# Antibody design against a DUF1400 domain-containing protein

The target is a DUF1400 domain-containing protein from Thermostichus lividus.

Target sequence: MLSSVLVTIGAIAPGLAAETLNLVFGAQSQQGIQIPVADLRAYAETGTASGNLKLMLSMATPEQQAEFRQLLSLPFPVTAEQLQTLASNNKGEDLLKAVAAATLRPDSEGIAALKTAMMKGLEAEGGLTLLAFLDAYPESTMTIDIMQMQAILEANKPLMEQYLSRQQQPAN

Starting antibody Fv, numbered sequentially along each chain (H: marks heavy-chain residues, L: marks light-chain residues, and target residues have no prefix): VH: QVQLVQSGAEVKKPGSSVKVSCKVSGGNIKYYFINWVRQAPGQGLEWMGRIIPVPGTINYAQKFQGRVTITADESTSTAYMELSSLRSEDTAVYYCARRSPLFYGIIWGQGTMVTVSS VL: DIQMTQSPSSLSASVGDRVTITCQASQDIYNNLNWYQHKPGKAPNLLISDATKLQTGVPSRFSGSGSGTHFTFTISSLQPEDIATYYCQHNSFSSPWTFGQGTKLEIK

In silico complex, binder last:
């Protein structure tokens, strides 16, 4: 009986996972391209894209489509200790603030949502993938301002290339 | 295969306006970043501005602010660049170029020659 | 705005020569640099993206190197069809595109 109450409380509190990825083009635009996370997962698993995901992918070359599909399920090669270190140094803190702003949540709640998604996503059986991150994101919709996010990626290309070069290692 | 097909060459008088079209063939203009670049004879390539047709976000180069208008029509998959108050130094080939929001790569239109002469 | 300074402004070389063109950015642009070949009456032709990535269908005699503020474009063995003007470009998603002044390449 007490265990039923605890299960109910747990199911109410953080049962949220991102169901929708909402891509906007500029912080003042609240209308964007909505992509169901289920469509991303189906694409990762089967290679079949539907809806707005299919529209977005039609702009990519076959090589870019294959790279994006692989990236959805590629675990970041990080430990919980490394993520904690990132969150506690100046560069990591600045990066988290920038990413939070790009999600149109530049406040402490937006930063906390990112930390929660990273730490809980790391516990996933396949590791911290983009899909695991979305499953751990504590809101039903994750909004991303593509203008801000691309600026972050462009400013951090050496780090991204270092990460991507590691994914070329054979899976063991 | 996606192609950007531009409107034909134009001859214009000083003080008039020109509107160049750029149709996306084999794809949909929705969510493309359409850039406009020109080259005057004997000059380099010069960026004029860009549009993201949905939601219609527009950025102009400072040099052209106030004379250039960039628009898009999603229903016809066509972007437009209009340059007003034309001068002889606006004689150039005008290009549209597409970039996707998530994927690297640029596709160029064939160019549109605009000649401004008395 | 980021300024791109390209040199030389013109270059004359013989078939078979190694040709080198440089581009310098006014600030660190990491590897966000493209190289274009532009022939009269044609659209600009993207040869190299992200400083070093050769585009599909581009001959292997073309290459690019560098990062940060200094970039180099090389033709290992010049061919007659390589007569063109070459441009570097800071290709940014979030910032205005900026082009170098161009290098007019001629065959002796």
């Amino acid at each position: 009986m007490l265990s039923s109450v605890l299960v109910t409380i747990g199911a109410i509190a953080p049962g949220l996972a991102a169901e929708t990825l909402n891509l906007v083009f500029g912080a003042q635009s609240q209308q964007g391209i909505q992509i169901p996370v289920a469509d991303l997962r189906a694409y990762a698993e089967t290679g079949t894209a539907s809806g707005n995901l299919k529209l977005m992918l039609s702009m990519a070359t076959p090589e870019q489509q294959a790279e994006f599909r692989q990236l959805l399920s590629l675990p970041f090669p990080v430990t919980a200790e490394q993520l904690q270190t990132l969150a506690s140094n100046n560069k990591g803190e600045d990066l988290l603030k920038a990413v939070a702003a790009a999600t149109l949540r530049p406040d402490s709640e937006g930063i906390a949502a990112l930390k929660t998604a990273m730490m809980k996503g790391l516990e996933a059986e396949g590791g911290l993938t983009l899909l695991a991150f979305l499953d751990a994101y504590p809101e039903s919709t994750m909004t991303i301002d593509i203008m801000q996010m691309q600026a972050i990626l462009e400013a951090n290309k050496p780090l991204m290339e270092q990460y991507l070069s590691r994914q070329q290692q054979p899976a063991n | 295969q996606v192609q950007l097909v531009q409107s034909g060459a134009e001859v214009k008088k000083p003080g008039s306006s020109v509107k160049v079209s750029c149709k996306v063939s084999g794809g949909n203009i929705k969510y493309y970043f359409i850039n406009w670049v020109r080259q005057a004879p004997g000059q380099g390539l010069e960026w004029m501005g860009r549009i993201i047709p949905v939601p219609g976000t527009i950025n102009y180069a400072q040099k052209f602010q106030g004379r250039v208008t960039i628009t898009a029509d999603e229903s016809t998959s066509t972007a437009y660049m209009e340059l007003s108050s034309l001068r002889s130094e606006d004689t150039a080939v005008y290009y549209c170029a597409r970039r996707s929001p998530l994927f690297y790569g640029i596709i160029w239109g064939q160019g549109t020659m605009v000649t401004v002469s008395s | 705005d980021i300024q791109m300074t390209q040199s030389p402004s013109s270059l004359s070389a013989s078939v078979g020569d190694r040709v080198t063109i440089t581009c310098q950015a006014s600030q660190d642009i990491y590897n966000n640099l493209n190289w274009y070949q532009h022939k009269p009456g044609k659209a600009p032709n993207l040869l190299i993206s992200d400083a070093t990535k050769l585009q599909t269908g581009v001959p292997s005699r073309f290459s690019g190197s560098g990062s940060g503020t200094h970039f180099t474009f090389t033709i290992s063995s010049l061919q007659p069809e390589d007569i063109a003007t070459y441009y570097c470009q800071h290709n940014s998603f979030s910032s205005p595109w900026t082009f170098g002044q161009g290098t007019k390449l001629e065959i002796k």

All structures and binding effects described here were computed, and none was measured in an experiment.

## 1. H:Y104L

The first candidate put leucine in place of H:Y104, a CDR-H3 residue whose backbone formed a hydrogen bond with Q64 on a target helix. It was expected to be a weaker binder than the starting design, which was kept.

No reliable bound structure emerged. A backbone hydrogen bond does not in itself require tyrosine, so the known contacts left the loss unexplained.

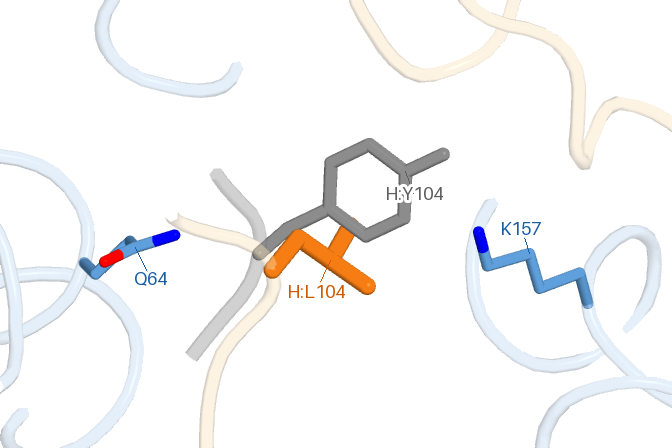
H:Y104L near Q64 and K157, with the old side chain in gray, the new one in orange and target residues in blue. Dashes in these pictures mark polar contacts in a single prediction; some don't hold up in repeat predictions, and the text doesn't count them.

## 2. H:P55A

In CDR-H2, H:P55 rested against F25, an aromatic residue in a target loop. Changing it to alanine gave a predicted gain, and this candidate became the best design so far.

H:A55 still met F25, and its neighbor H:V54 now joined it there. L:N32 also came against E154, while H:T57 gave up its hydrogen bond to the F25 backbone. Removing the rigid proline ring may have let the loop settle more closely around F25.

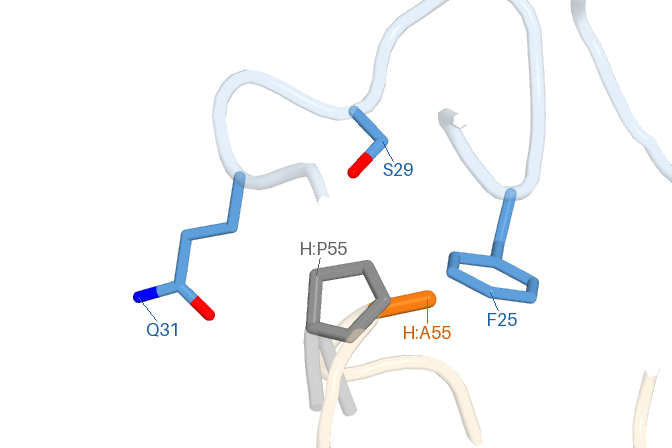
H:P55A with target residues F25, S29 and Q31.

## 3. H:I52T

This candidate introduced a smaller, more polar threonine at H:I52 in CDR-H2, which lay against M147. The change was predicted to be tolerated but offered no advantage, so it was not carried forward.

H:T52 had no consistent contact with the target, and the contacts of H:A55 with F25 and L:N32 with E154 also lapsed. Isoleucine had apparently contributed little through M147.

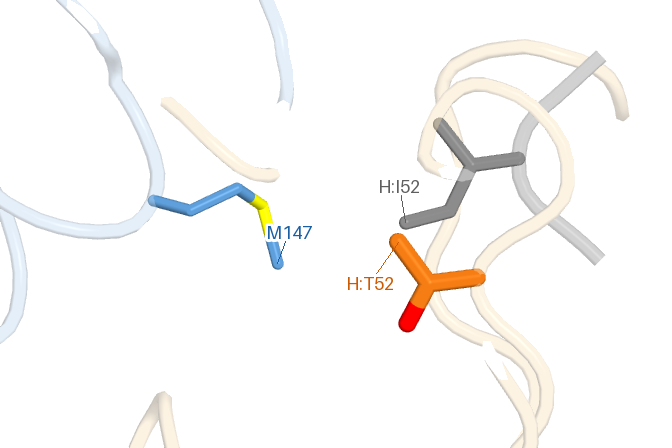
H:I52T with target residue M147.

## 4. H:F103H

H:F103 in CDR-H3 sat against A60 and Q64. Replacing it with histidine was predicted to be severely damaging, and phenylalanine stayed.

The candidate could not be placed on the target with confidence. Histidine is also a flat ring, but it is smaller and carries polar nitrogens. The site probably favored a wholly nonpolar ring, which can cover alanine and the carbon chain of glutamine without needing hydrogen-bond partners.

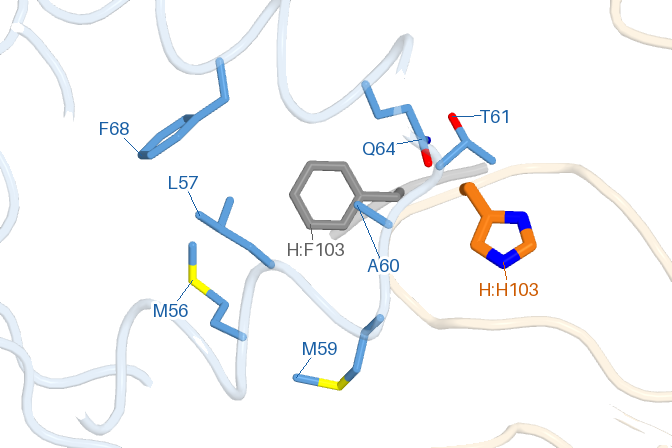
H:F103H with nearby target residues including M56, M59, A60 and Q64.

## 5. L:S94H

L:S94 in CDR-L3 only grazed M147 and A151. With histidine in its place, predicted binding was essentially unchanged, and serine was retained.

H:A55 remained the only adopted change. The new ring at L:H94 leaned on A151, but neighboring L:F93 lost touch with M147. The position seemed to have room for a larger residue, with one modest contact traded for another.

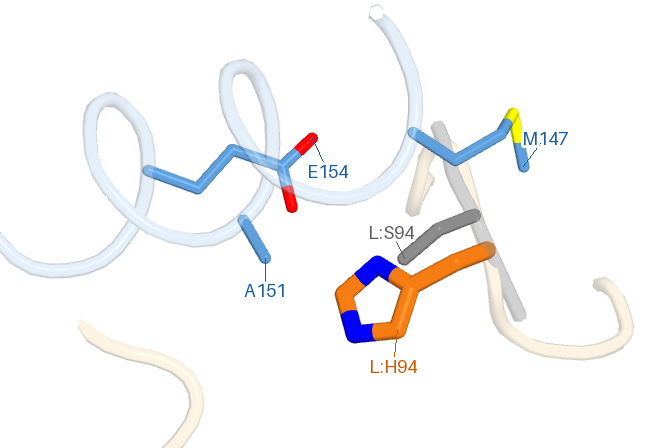
L:S94H with target residues M147, A151 and E154.

## 6. L:F93K

Lysine was next tried at L:F93, whose ring lay across I146, M147 and Q150 while its backbone hydrogen-bonded to E154. The result was a large predicted loss, and the change was dropped.

Modelling gave no dependable complex. Although acidic E154 was close, the phenylalanine ring had been covering a largely nonpolar stretch of helix. A flexible, charged lysine would probably cover that surface poorly and be costly to shield from water.

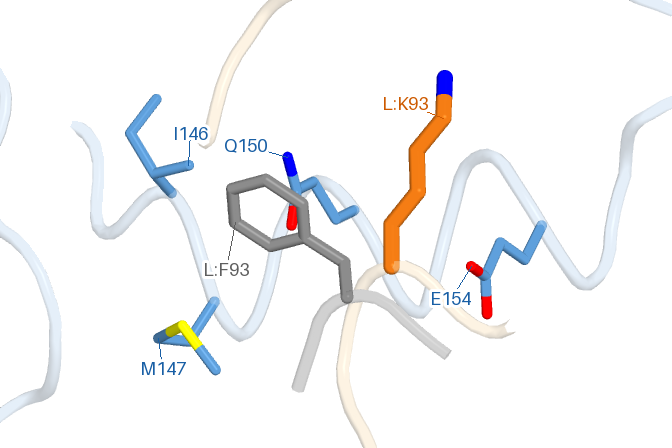
L:F93K with target residues I146, M147, Q150 and E154.

## 7. H:P101F

H:P101 in CDR-H3 touched the hydrophobic side chains of F25, M56 and M59. Phenylalanine here was expected neither to help nor to hurt, so proline remained.

H:F101 kept F25 and reached I146, but left both methionines. Elsewhere, L:Y30 picked up P158 and H:F33 lost M147. The bigger residue appeared to redistribute the packing without improving it overall.

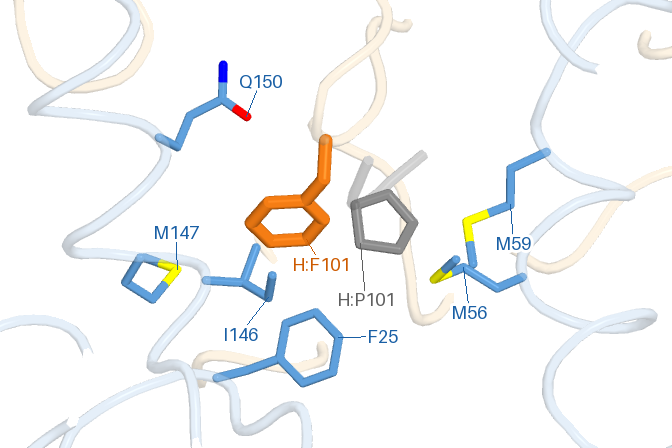
H:P101F with target residues including F25, M56, M59 and I146.

## 8. H:L102M

The next residue along CDR-H3, H:L102, contacted M56. A change to methionine was predicted to be neutral and was not adopted.

H:M102 held on to M56 and extended to I146, while H:Y31 lost its contact with L55. More hydrophobic surface was evidently within reach, but a slender, flexible chain may have covered too little of it to matter.

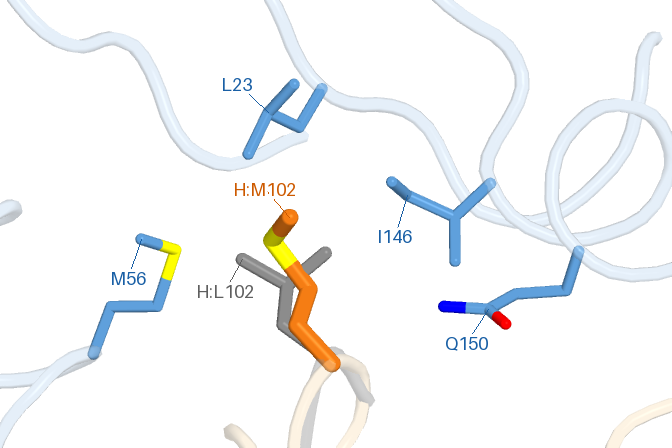
H:L102M with target residues L23, M56, I146 and Q150.

## 9. H:Y104S

This candidate returned to H:Y104, with its backbone hydrogen bond to Q64, and substituted serine. The change was predicted to be tolerated, leaving the best design so far as it was.

H:S104 made only a glancing contact with Q64. Neither the tyrosine ring nor a steady hydrogen bond appeared essential. The earlier loss with leucine may therefore have reflected something about leucine itself, though that change was made in a design that still had H:P55.

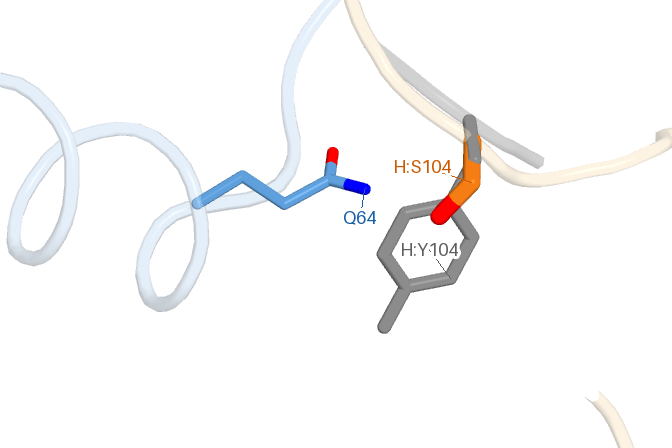
H:Y104S with target residue Q64.

## 10. H:L102F

H:L102, still touching M56, was now changed to phenylalanine. The candidate was expected to be a much stronger binder and became the best design so far, carrying H:P55A/H:L102F.

The ring of H:F102 nestled among L23 and I33 from the target's strands, F25 from a loop, and M56, M59 and I146 from its helices. The only contact given up was between H:S100 and M59. These target residues seemed to form a hydrophobic pocket that a broad, rigid ring filled far more completely than leucine or methionine had.

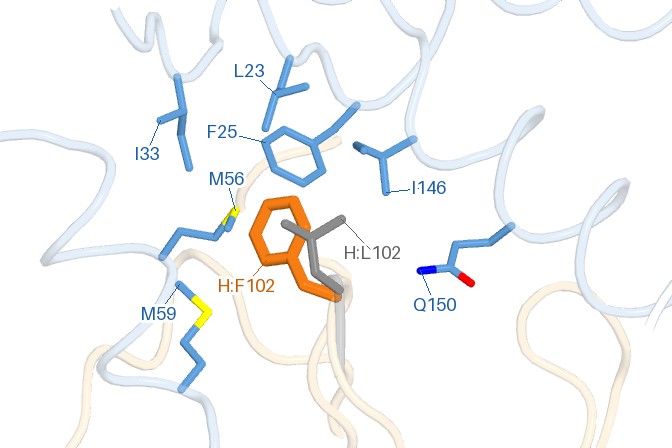
H:L102F with target residues including L23, F25, I33, M56, M59 and I146.

## 11. H:I52L

By this stage H:I52 only brushed M147. Changing it to its isomer leucine was predicted to be advantageous, and H:P55A/H:L102F/H:I52L became the best design so far.

H:L52 rested on F25, and H:Y104 came against K157. The salt bridge from H:R99 to E154 was lost, as were the contacts of H:P101 with M59 and L:F93 with M147. Leucine branches farther from the backbone than isoleucine or threonine, which may have let it reach F25. With so many contacts shifting, that explanation remained tentative.

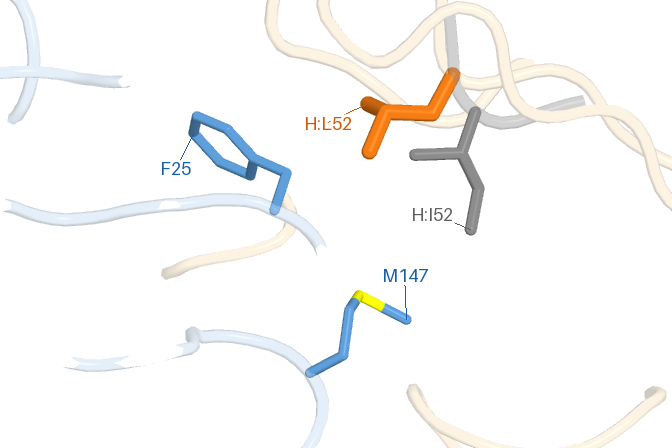
H:I52L with target residues F25 and M147.

## 12. L:S94T

L:S94, now resting on A151, was replaced with threonine. This made no appreciable difference to predicted binding, and serine again stayed.

L:T94 touched M147 as well as A151. Together with the histidine result, this suggested a permissive position where a little extra contact was worth little.

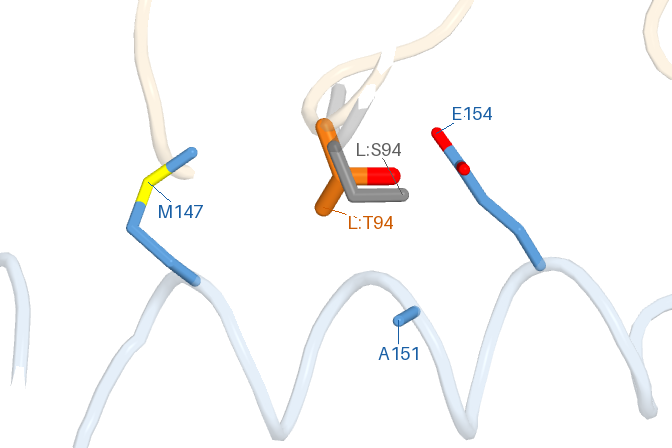
L:S94T with target residues M147, A151 and E154.

## 13. H:F103Y

The next change added a hydroxyl to H:F103, which by now lay against M56, M59, A60 and Q64. The resulting tyrosine was expected to hurt binding and was set aside.

H:Y103 kept M59, A60 and Q64 but lost M56. Its neighbors shifted too: H:F102 lost I33, and H:Y104 lost both its hydrogen bond to Q64 and its packing against K157. New contacts from H:L52 to M147 and from L:Y30 to K157 and E161 apparently did not compensate. As with histidine, a polar group on this ring seemed to fit poorly, here perhaps displacing CDR-H3.

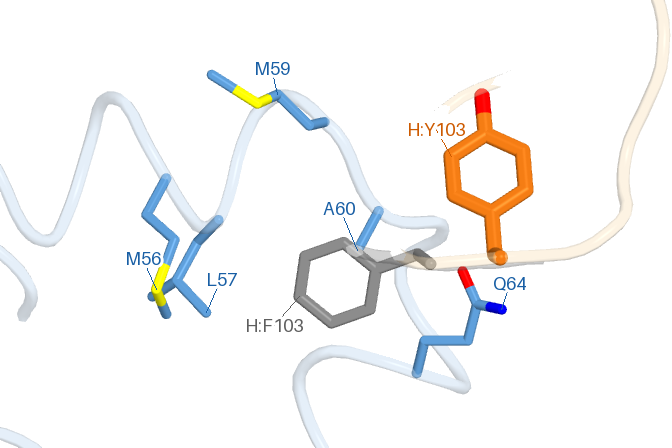
H:F103Y with target residues including M56, M59, A60 and Q64.

## 14. H:Y104P

Proline was tried at H:Y104, which now packed against and hydrogen-bonded to K157 in addition to its backbone bond with Q64. The prediction was neither a gain nor a loss, and tyrosine was kept.

H:P104 only skimmed Q64, and H:F103 lost M56. Meanwhile, L:Y30 gained a hydrogen bond to the A155 backbone, L:N31 gained one to K157, and L:D50 no longer sat close to the like-charged E161. These shifts may have balanced out. Since both serine and proline were tolerated, the result with leucine remained unexplained.

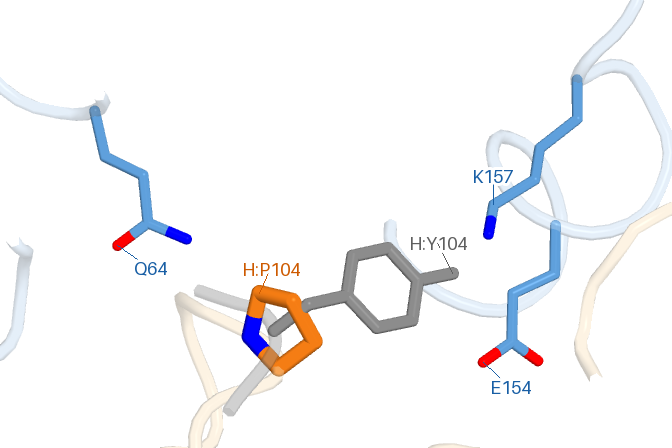
H:Y104P with target residues Q64, E154 and K157.

## 15. H:Y32L

In CDR-H1, H:Y32 lay against M59. Substituting leucine produced a predicted loss, so the change was not taken up.

H:L32 scarcely reached M59, and H:Y104 lost its packing against K157, although the salt bridge from H:R99 to E154 returned. Methionine often packs well on an aromatic face, which the shorter leucine probably could not replace.

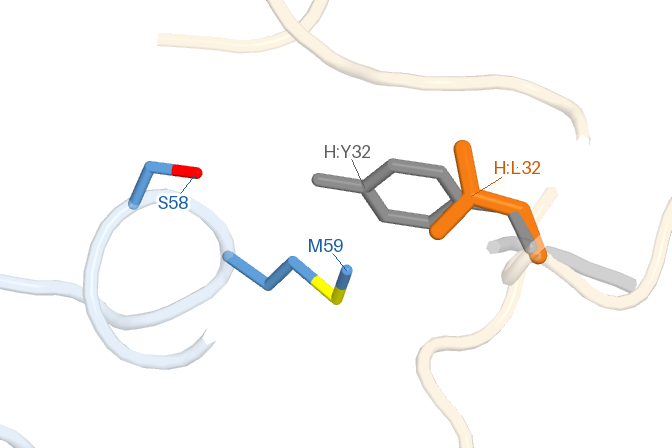
H:Y32L with target residues S58 and M59.

## What the predictions favor for this target

The best design overall was H:I52L/H:P55A/H:L102F. It had a confidently modelled interface and was expected to be a much stronger binder than the starting antibody.

Final sequences: VH: QVQLVQSGAEVKKPGSSVKVSCKVSGGNIKYYFINWVRQAPGQGLEWMGRILPVAGTINYAQKFQGRVTITADESTSTAYMELSSLRSEDTAVYYCARRSPFFYGIIWGQGTMVTVSS VL: DIQMTQSPSSLSASVGDRVTITCQASQDIYNNLNWYQHKPGKAPNLLISDATKLQTGVPSRFSGSGSGTHFTFTISSLQPEDIATYYCQHNSFSSPWTFGQGTKLEIK

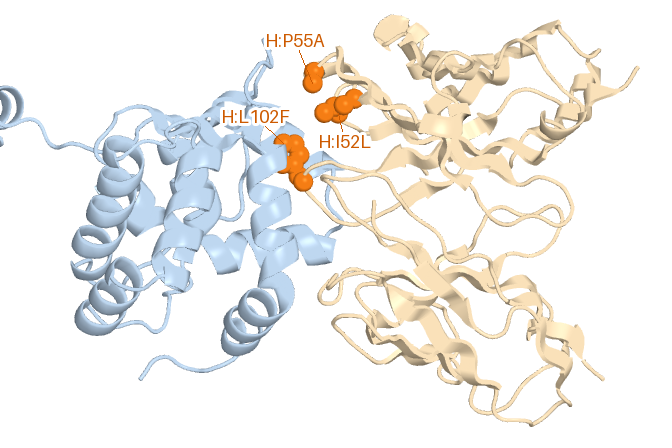
The final complex, with the target in pale blue, the binder in pale orange and the side chains changed from the start as orange spheres.

Above all, the predictions favored phenylalanine at H:102, filling the pocket formed by L23, F25, I33, M56, M59 and I146. They also favored keeping H:F103 against M56, M59, A60 and Q64, H:Y32 on M59, and L:F93 on the helix bearing Q150 and E154. Around F25, the preferred CDR-H2 residues were leucine at H:52 and alanine at H:55.

The light chain supplied most of the polar contacts, with L:N31, L:N32, L:D50, L:K53 and L:S92 meeting the charged patch of E154, K157 and E161. These positions were never varied, so their individual value remained unknown. The salt bridge from H:R99 to E154 appeared dispensable.

The predictions argued against polar rings at H:103, lysine at L:93, and leucine at H:32 or H:104. The other changes at H:104, and those at H:101 and L:94, were tolerated without benefit. Extra contacts alone did not ensure a predicted gain, and the most useful changes were those that fitted nonpolar side chains around F25 and into the adjoining pocket.